Q: The target is holo-[acyl-carrier-protein] synthase from Clostridia: MIIGVGVDTVEISRIEQSIQIEHFIHSVFTEGEIKNEHGNRAEYYATRFACKEAVFKALNRKLDFRTIETLNHEDGSPYVVNRYDVKNILISITTEAGLATAFCVIEN

The starting binder is a nanobody: QVQLVETGGGLVQPGGSLRLSCTASGFSIKFNFLTWYRQAPGKQRELVAVINSDDGTANYTDSVRGRFTISRDNTKNMVYLQMNSLKPEDTAVYYCNVLSGLSWGQGTQVTVSS

A model of the two together, with the target as the first chain:
Amino acid sequence: MIIGVGVDTVEISRIEQSIQIEHFIHSVFTEGEIKNEHGNRAEYYATRFACKEAVFKALNRKLDFRTIETLNHEDGSPYVVNRYDVKNILISITTEAGLATAFCVIEN
Amino acid sequence: QVQLVETGGGLVQPGGSLRLSCTASGFSIKFNFLTWYRQAPGKQRELVAVINSDDGTANYTDSVRGRFTISRDNTKNMVYLQMNSLKPEDTAVYYCNVLSGLSWGQGTQVTVSS
Repeated sequence: MIIGVGVDTVEISRIEQSIQIEHFIHSVFTEGEIKNEHGNRAEYYATRFACKEAVFKALNRKLDFRTIETLNHEDGSPYVVNRYDVKNILISITTEAGLATAFCVIEN
Repeated sequence: QVQLVETGGGLVQPGGSLRLSCTASGFSIKFNFLTWYRQAPGKQRELVAVINSDDGTANYTDSVRGRFTISRDNTKNMVYLQMNSLKPEDTAVYYCNVLSGLSWGQGTQVTVSS
């Protein structure tokens, strides 16, 4: 049963500027997400920021960003480390026209 | 409706100080990253400072580090930028926003002139 949905879109350029500031990445992202960095740096962090926002909306509560950790399966698909009392947390991400969009569905 | 309104700009001499305010309405700043940007004539809007509203952790671009201080008051739903030791190159329209991005407000003009 679906119990929550969330969507978020962020301008990649805002994240690109922010990640140039010393220590910003560590204040937002987990060590696991930093080790998982791949592809275009600004797009990577923009999609992960959007994921965290989408998860917060699907949970219907806003928490510290570092409490949400998003990684990748071997096939490259993104996932959220499920530390919540729910059956499934599903995410999808895309980038287009300078925007990163993330979608989250929570099943119980 | 969700909005951010900037106030506190003005004309100051080099070496002077100003305190900018940003009032958020229609949403809570708690658990957000709040930002100040500035746009000088003929230039792109550039990030100045970011604060995590939850724990107050702040980050600054090199050009303002040590001179500007970003802060917030979660109970008043406000973000501030204390600007000290102002230089002519700090002349710009200053905007606040959330990092995830809302529509830009009108901003507040800061002019540093000898």

Where do they meet?

A: On a mostly helical site. Numbering each chain sequentially, without an antibody scheme, binder Phe33 in CDR1, Val50 in CDR2 and Leu99 in CDR3 cover a hydrophobic patch of target Ile15, Phe24, Val28, Phe49 and Phe65. Target Arg14, Gln17 and Lys62 supply hydrogen bonds. All structures and outcomes here are a model's predictions, plausible but unconfirmed by measurement.

Q: What comes of combining Asn32 to His, Phe33 to His, Ser100 to Thr and Leu102 to Arg in the binder?

A: That design comes out far behind in the prediction, and the start remains the working design. The binder cannot be placed reliably, so its new contacts are unknown. Polar histidine may replace Phe33 poorly against target Phe24, Val28 and Phe65, but no single substitution can be blamed.

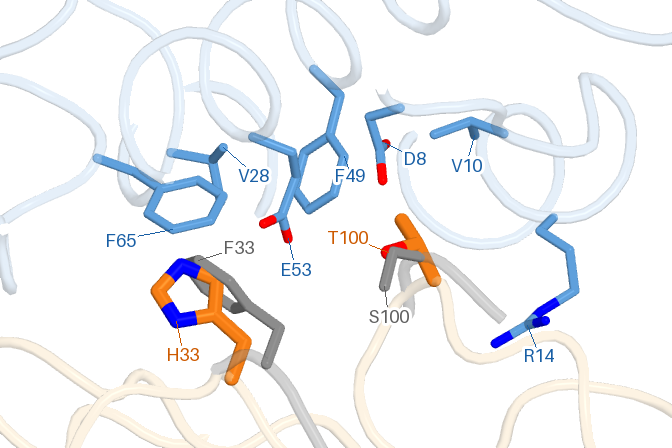
Ser100 to Thr and Phe33 to His, old side chains gray and new orange, with target residues including Val10, Val28, Phe49 and Phe65 in blue. Each close-up shows one of several predicted models, with close polar atoms joined by dashes; the discussion ignores those that don't recur across predictions.

Q: And Phe31 to Ser, in CDR1?

A: The prediction is about level, so Phe31 stays. Phenylalanine rests against target Lys62 and Leu63, while serine keeps only Lys62. Other contacts shift too, but the ring appears dispensable.

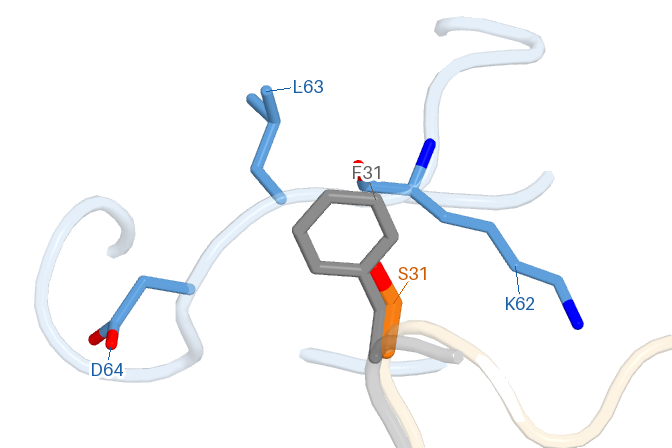
Phe31 to Ser, with target Lys62, Leu63 and Asp64.

Q: What about Phe33 to Tyr, Val50 to Thr, Asp55 to Asn and Leu99 to Phe?

A: This is a much poorer predicted binder, with no dependable placement. Three of the original residues meet target Phe24, and Asp55 pairs with target Arg66. Adding hydroxyls and bulk at a hydrophobic patch may hurt, as may losing the charge, but these effects cannot be separated.

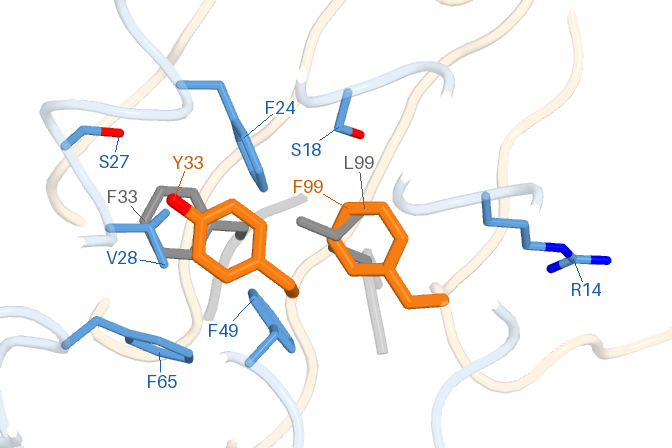
Leu99 to Phe and Phe33 to Tyr, with target Phe24, Val28, Phe49 and Phe65.

Q: How does Asn97 to Asp, in CDR3, fare?

A: It falls behind in the prediction. Asparagine only grazes target Arg14, whereas aspartate forms a salt bridge with it. Stripping water from the new charge may cost more than the pairing returns.

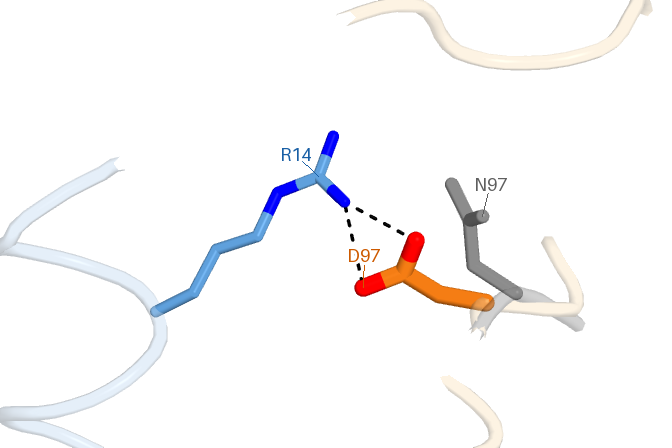
Asn97 to Asp, with target Arg14.

Q: What does Leu34 to Met, in CDR1, do?

A: It gives a better predicted binder, which becomes the working design. Neither residue makes lasting contact with the target, so methionine may act by resettling the loops. Binder Phe33 gains target Phe49, binder Asn52 hydrogen-bonds to target Ser27, and binder Asp54 meets target Asp64. Binder Phe31 loses target Leu63, and binder Asn32 its bond to target Lys62.

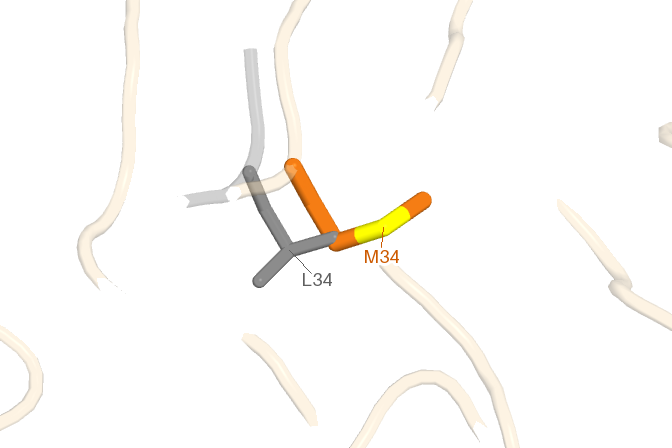
Leu34 to Met, with no target residue near enough to draw.

Q: And Phe31 to Tyr?

A: The prediction hardly moves, and the substitution is not kept. Tyrosine gives up the contact with target Lys62, which suggests that contact contributes little.

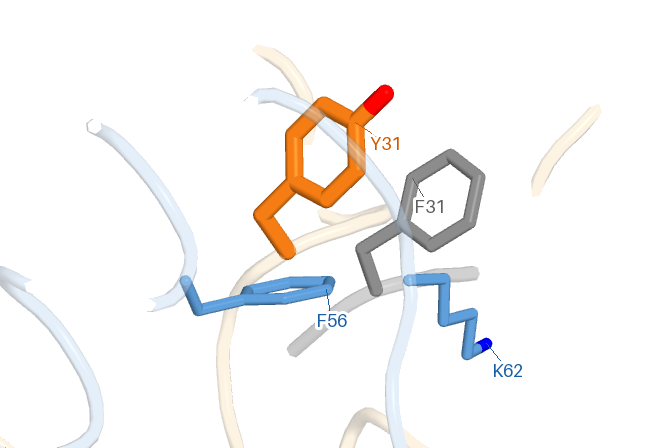
Phe31 to Tyr, with target Phe56 and Lys62.

Q: What about Asn52 to Met, in CDR2?

A: The design lands far behind in the prediction. Methionine lies against target Phe24 and Ser27 but loses asparagine's hydrogen bond to that serine. Binder Asp54 also loses its bond to the backbone of target Phe65, so Asn52 may help position the loop.

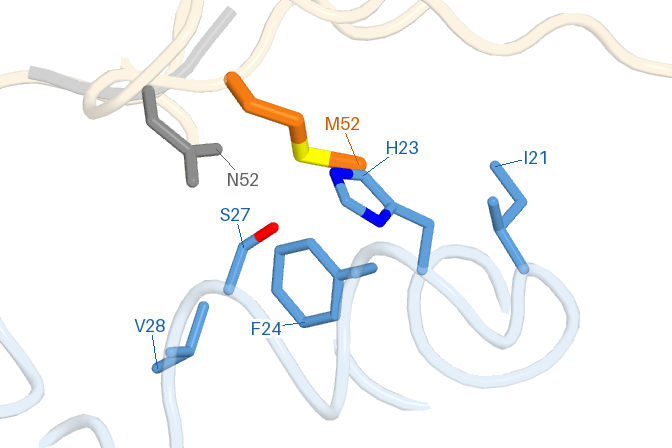
Asn52 to Met, with target Phe24, Ser27 and Val28.

Q: How about Ser100 to Ala, in CDR3?

A: It makes a far poorer predicted binder. Both residues touch target Val10, so the contacts do not explain the drop. The missing hydroxyl may matter near the target's polar Asp8 and Glu53.

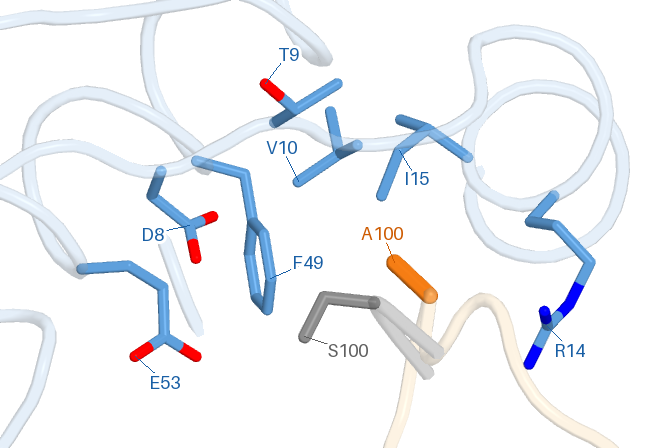
Ser100 to Ala, with target Asp8, Val10, Phe49 and Glu53.

Q: And Asn52 to Leu?

A: This comes out far behind in the prediction. Like methionine, leucine touches target Phe24 and Ser27, while the hydrogen bonds to target Ser27 and Phe65 disappear. Hydrophobic contact seems a poor exchange for these polar links.

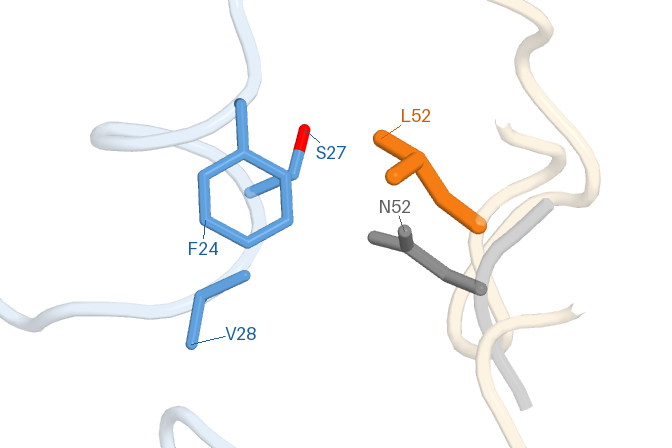
Asn52 to Leu, with target Phe24, Ser27 and Val28.

Q: What happens with Phe31 to Ile?

A: The result is a poorer predicted binder. Isoleucine still meets target Lys62, though binder Asn59 loses its packing against target Phe24. Since serine and tyrosine are tolerated, branching near the backbone may matter more than size.

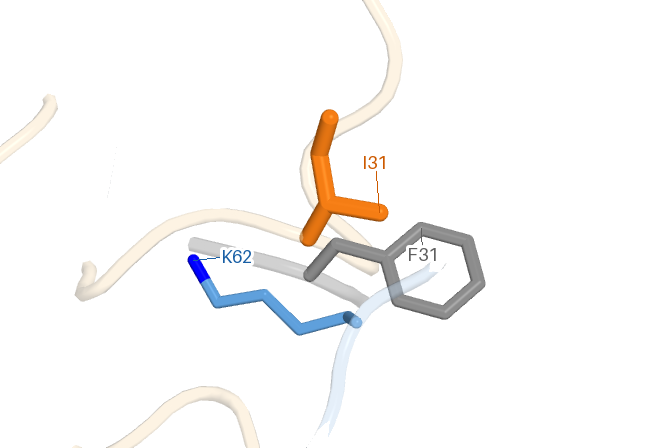
Phe31 to Ile, with target Lys62.

Q: What of Phe31 to Gln, Ser53 to Gly, Asp55 to Asn and Leu99 to Phe?

A: Together they fall far behind in the prediction. Gln31 adds a backbone hydrogen bond to target Lys62, and Phe99 trades packing against target Arg14 for Ser18. CDR2, home to positions 53 and 55, loses its salt bridge to target Arg66 and its bonds to target Ser27 and Phe65. Those losses or crowding at 99 could be responsible.

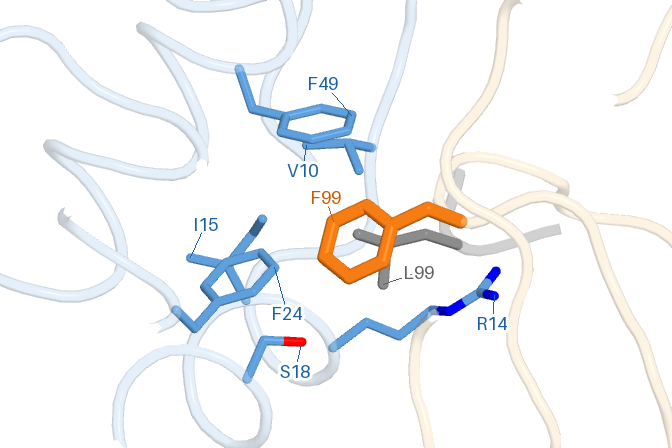
Leu99 to Phe, with target Ile15, Ser18, Phe24 and Phe49.

Q: And Lys30 to Arg with Leu102 to Arg?

A: The pair comes out ahead in the prediction and joins Met34 in the working design. Position 30, in CDR1, has no stable target contact either way. In CDR3, Leu102 lies against target Glu11, whereas Arg102 reaches the target's own Leu99. Binder Asn59 gains hydrogen bonds to target His23 and the backbone of target Phe24, which may help, though neither substitution can be credited alone.

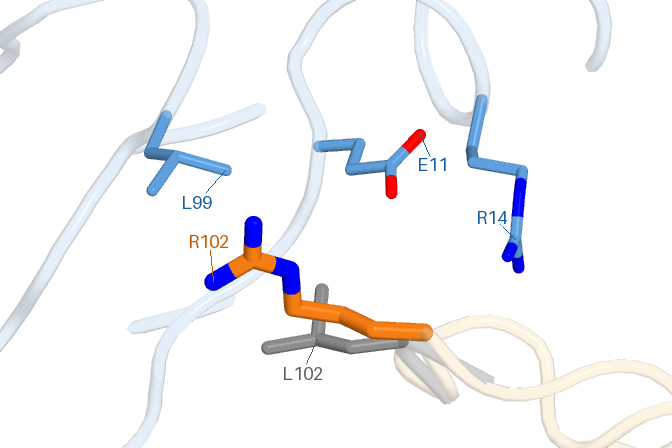
Leu102 to Arg, with target Glu11, Arg14 and Leu99.

Q: How do Val50 to Met, Asn59 to Leu, Asn97 to His and Leu99 to Met fare?

A: They yield a much poorer predicted binder. Met50 adds contact with target Ser18 and Ile21, and position 97 still just brushes target Arg14. But Leu59 forfeits hydrogen bonds to target His23, Phe24 and Ser27, and Met99 loses target Ile15. The lost polar bonds are one plausible cause.

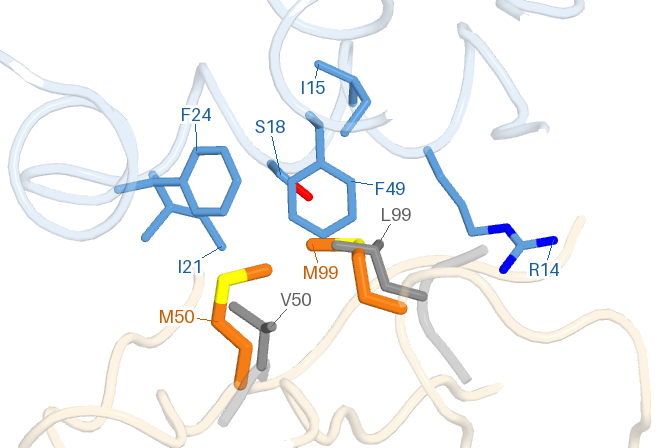
Leu99 to Met and Val50 to Met, with target Ile15, Ser18, Ile21, Phe24 and Phe49.

Q: What about Asn97 to Leu with Gly101 to Leu, both in CDR3?

A: The prediction puts this design far behind. Position 97 still grazes target Arg14, and 101 keeps its backbone bond to it. However, binder Trp104 loses that arginine and binder Leu99 loses target Phe24, so the added bulk may displace the loop.

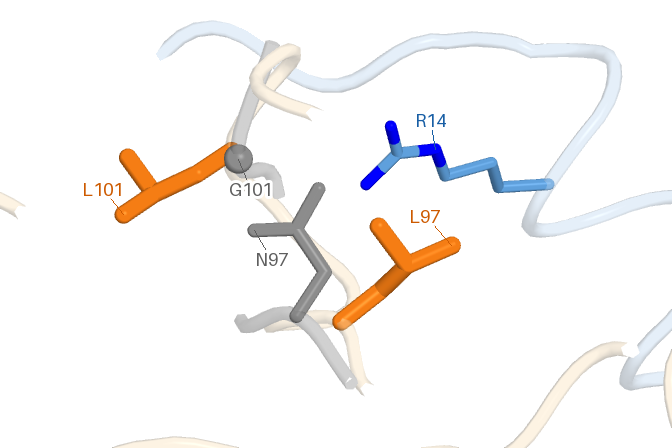
Gly101 to Leu and Asn97 to Leu, with target Arg14.

Q: And Ser28 to Thr, Ile29 to Val, Asp54 to Gly and Ser100 to Thr?

A: This is a better predicted binder, and all four enter the working design. Positions 28 and 29 in CDR1 stay off the interface. Gly54 gives up the bond to target Phe65 but removes a negative charge beside target Asp64. Thr100 keeps a hydroxyl and the contact with target Val10 while also reaching target Phe49. Less repulsion and fuller packing could both contribute.

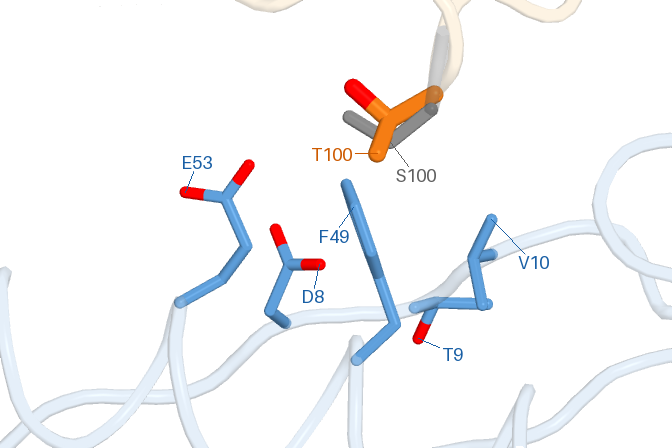
Ser100 to Thr, with target Asp8, Val10, Phe49 and Glu53.

Q: What does Asn59 to Ser, in CDR2, do?

A: It roughly ties in the prediction, so Asn59 stays. Serine keeps contact with target Ile21 and the bond to the backbone of target Phe24, but drops those to target His23 and Ser27. New packing, of binder Thr57 on target His23 and binder Leu99 on target Phe24, may compensate.

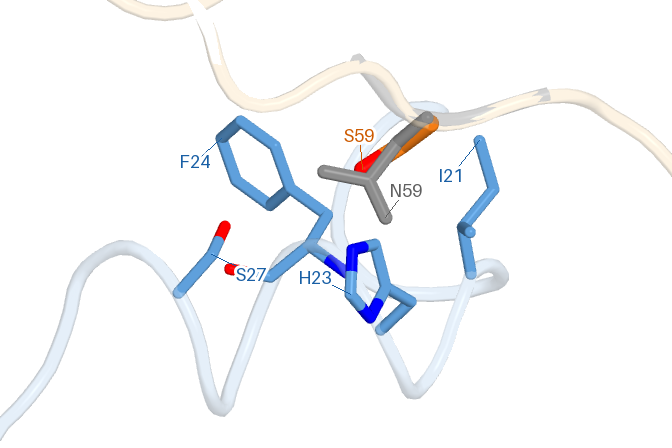
Asn59 to Ser, with target Ile21, His23, Phe24 and Ser27.

Q: Which design is best overall?

A: The one carrying Thr28, Val29, Arg30, Met34, Gly54, Thr100 and Arg102: QVQLVETGGGLVQPGGSLRLSCTASGFTVRFNFMTWYRQAPGKQRELVAVINSGDGTANYTDSVRGRFTISRDNTKNMVYLQMNSLKPEDTAVYYCNVLTGRSWGQGTQVTVSS

It comes out far ahead of the start in the prediction, with a confidently modelled interface in which binder Arg102 forms a salt bridge with target Glu11.

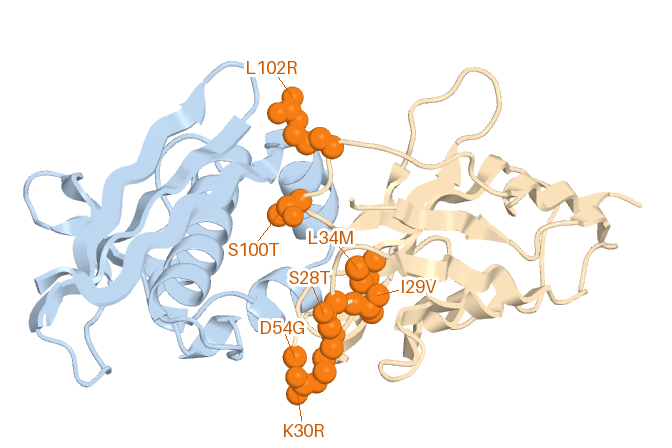
The final complex, target pale blue and binder pale orange, with side chains that differ from the start as orange spheres.

Q: So what does this target want from a binder?

A: The predictions favor a hydrophobic center of binder Phe33, Val50 and Leu99 over the patch around target Phe24 and Phe49. Every design altering them falls far behind, though always alongside other substitutions.

Around that center, they favor compact polar side chains: Asn52 for target Ser27, asparagine or serine at 59 for the backbone of target Phe24, and threonine or serine at 100 beside target Val10. Target Arg14 is held by the CDR3 backbone and framework Tyr37 and Trp104, while framework Leu47 meets target Gln17. Met34 appears to help indirectly. Gly54 and Arg102 plausibly suit their acidic neighbors on the target, though neither is tested alone.

The predictions argue against hydrophobic replacements at 52, alanine at 100, aspartate at 97, isoleucine at 31 and paired leucines at 97 and 101. Extra packing or a new salt bridge does not by itself make a better predicted binder.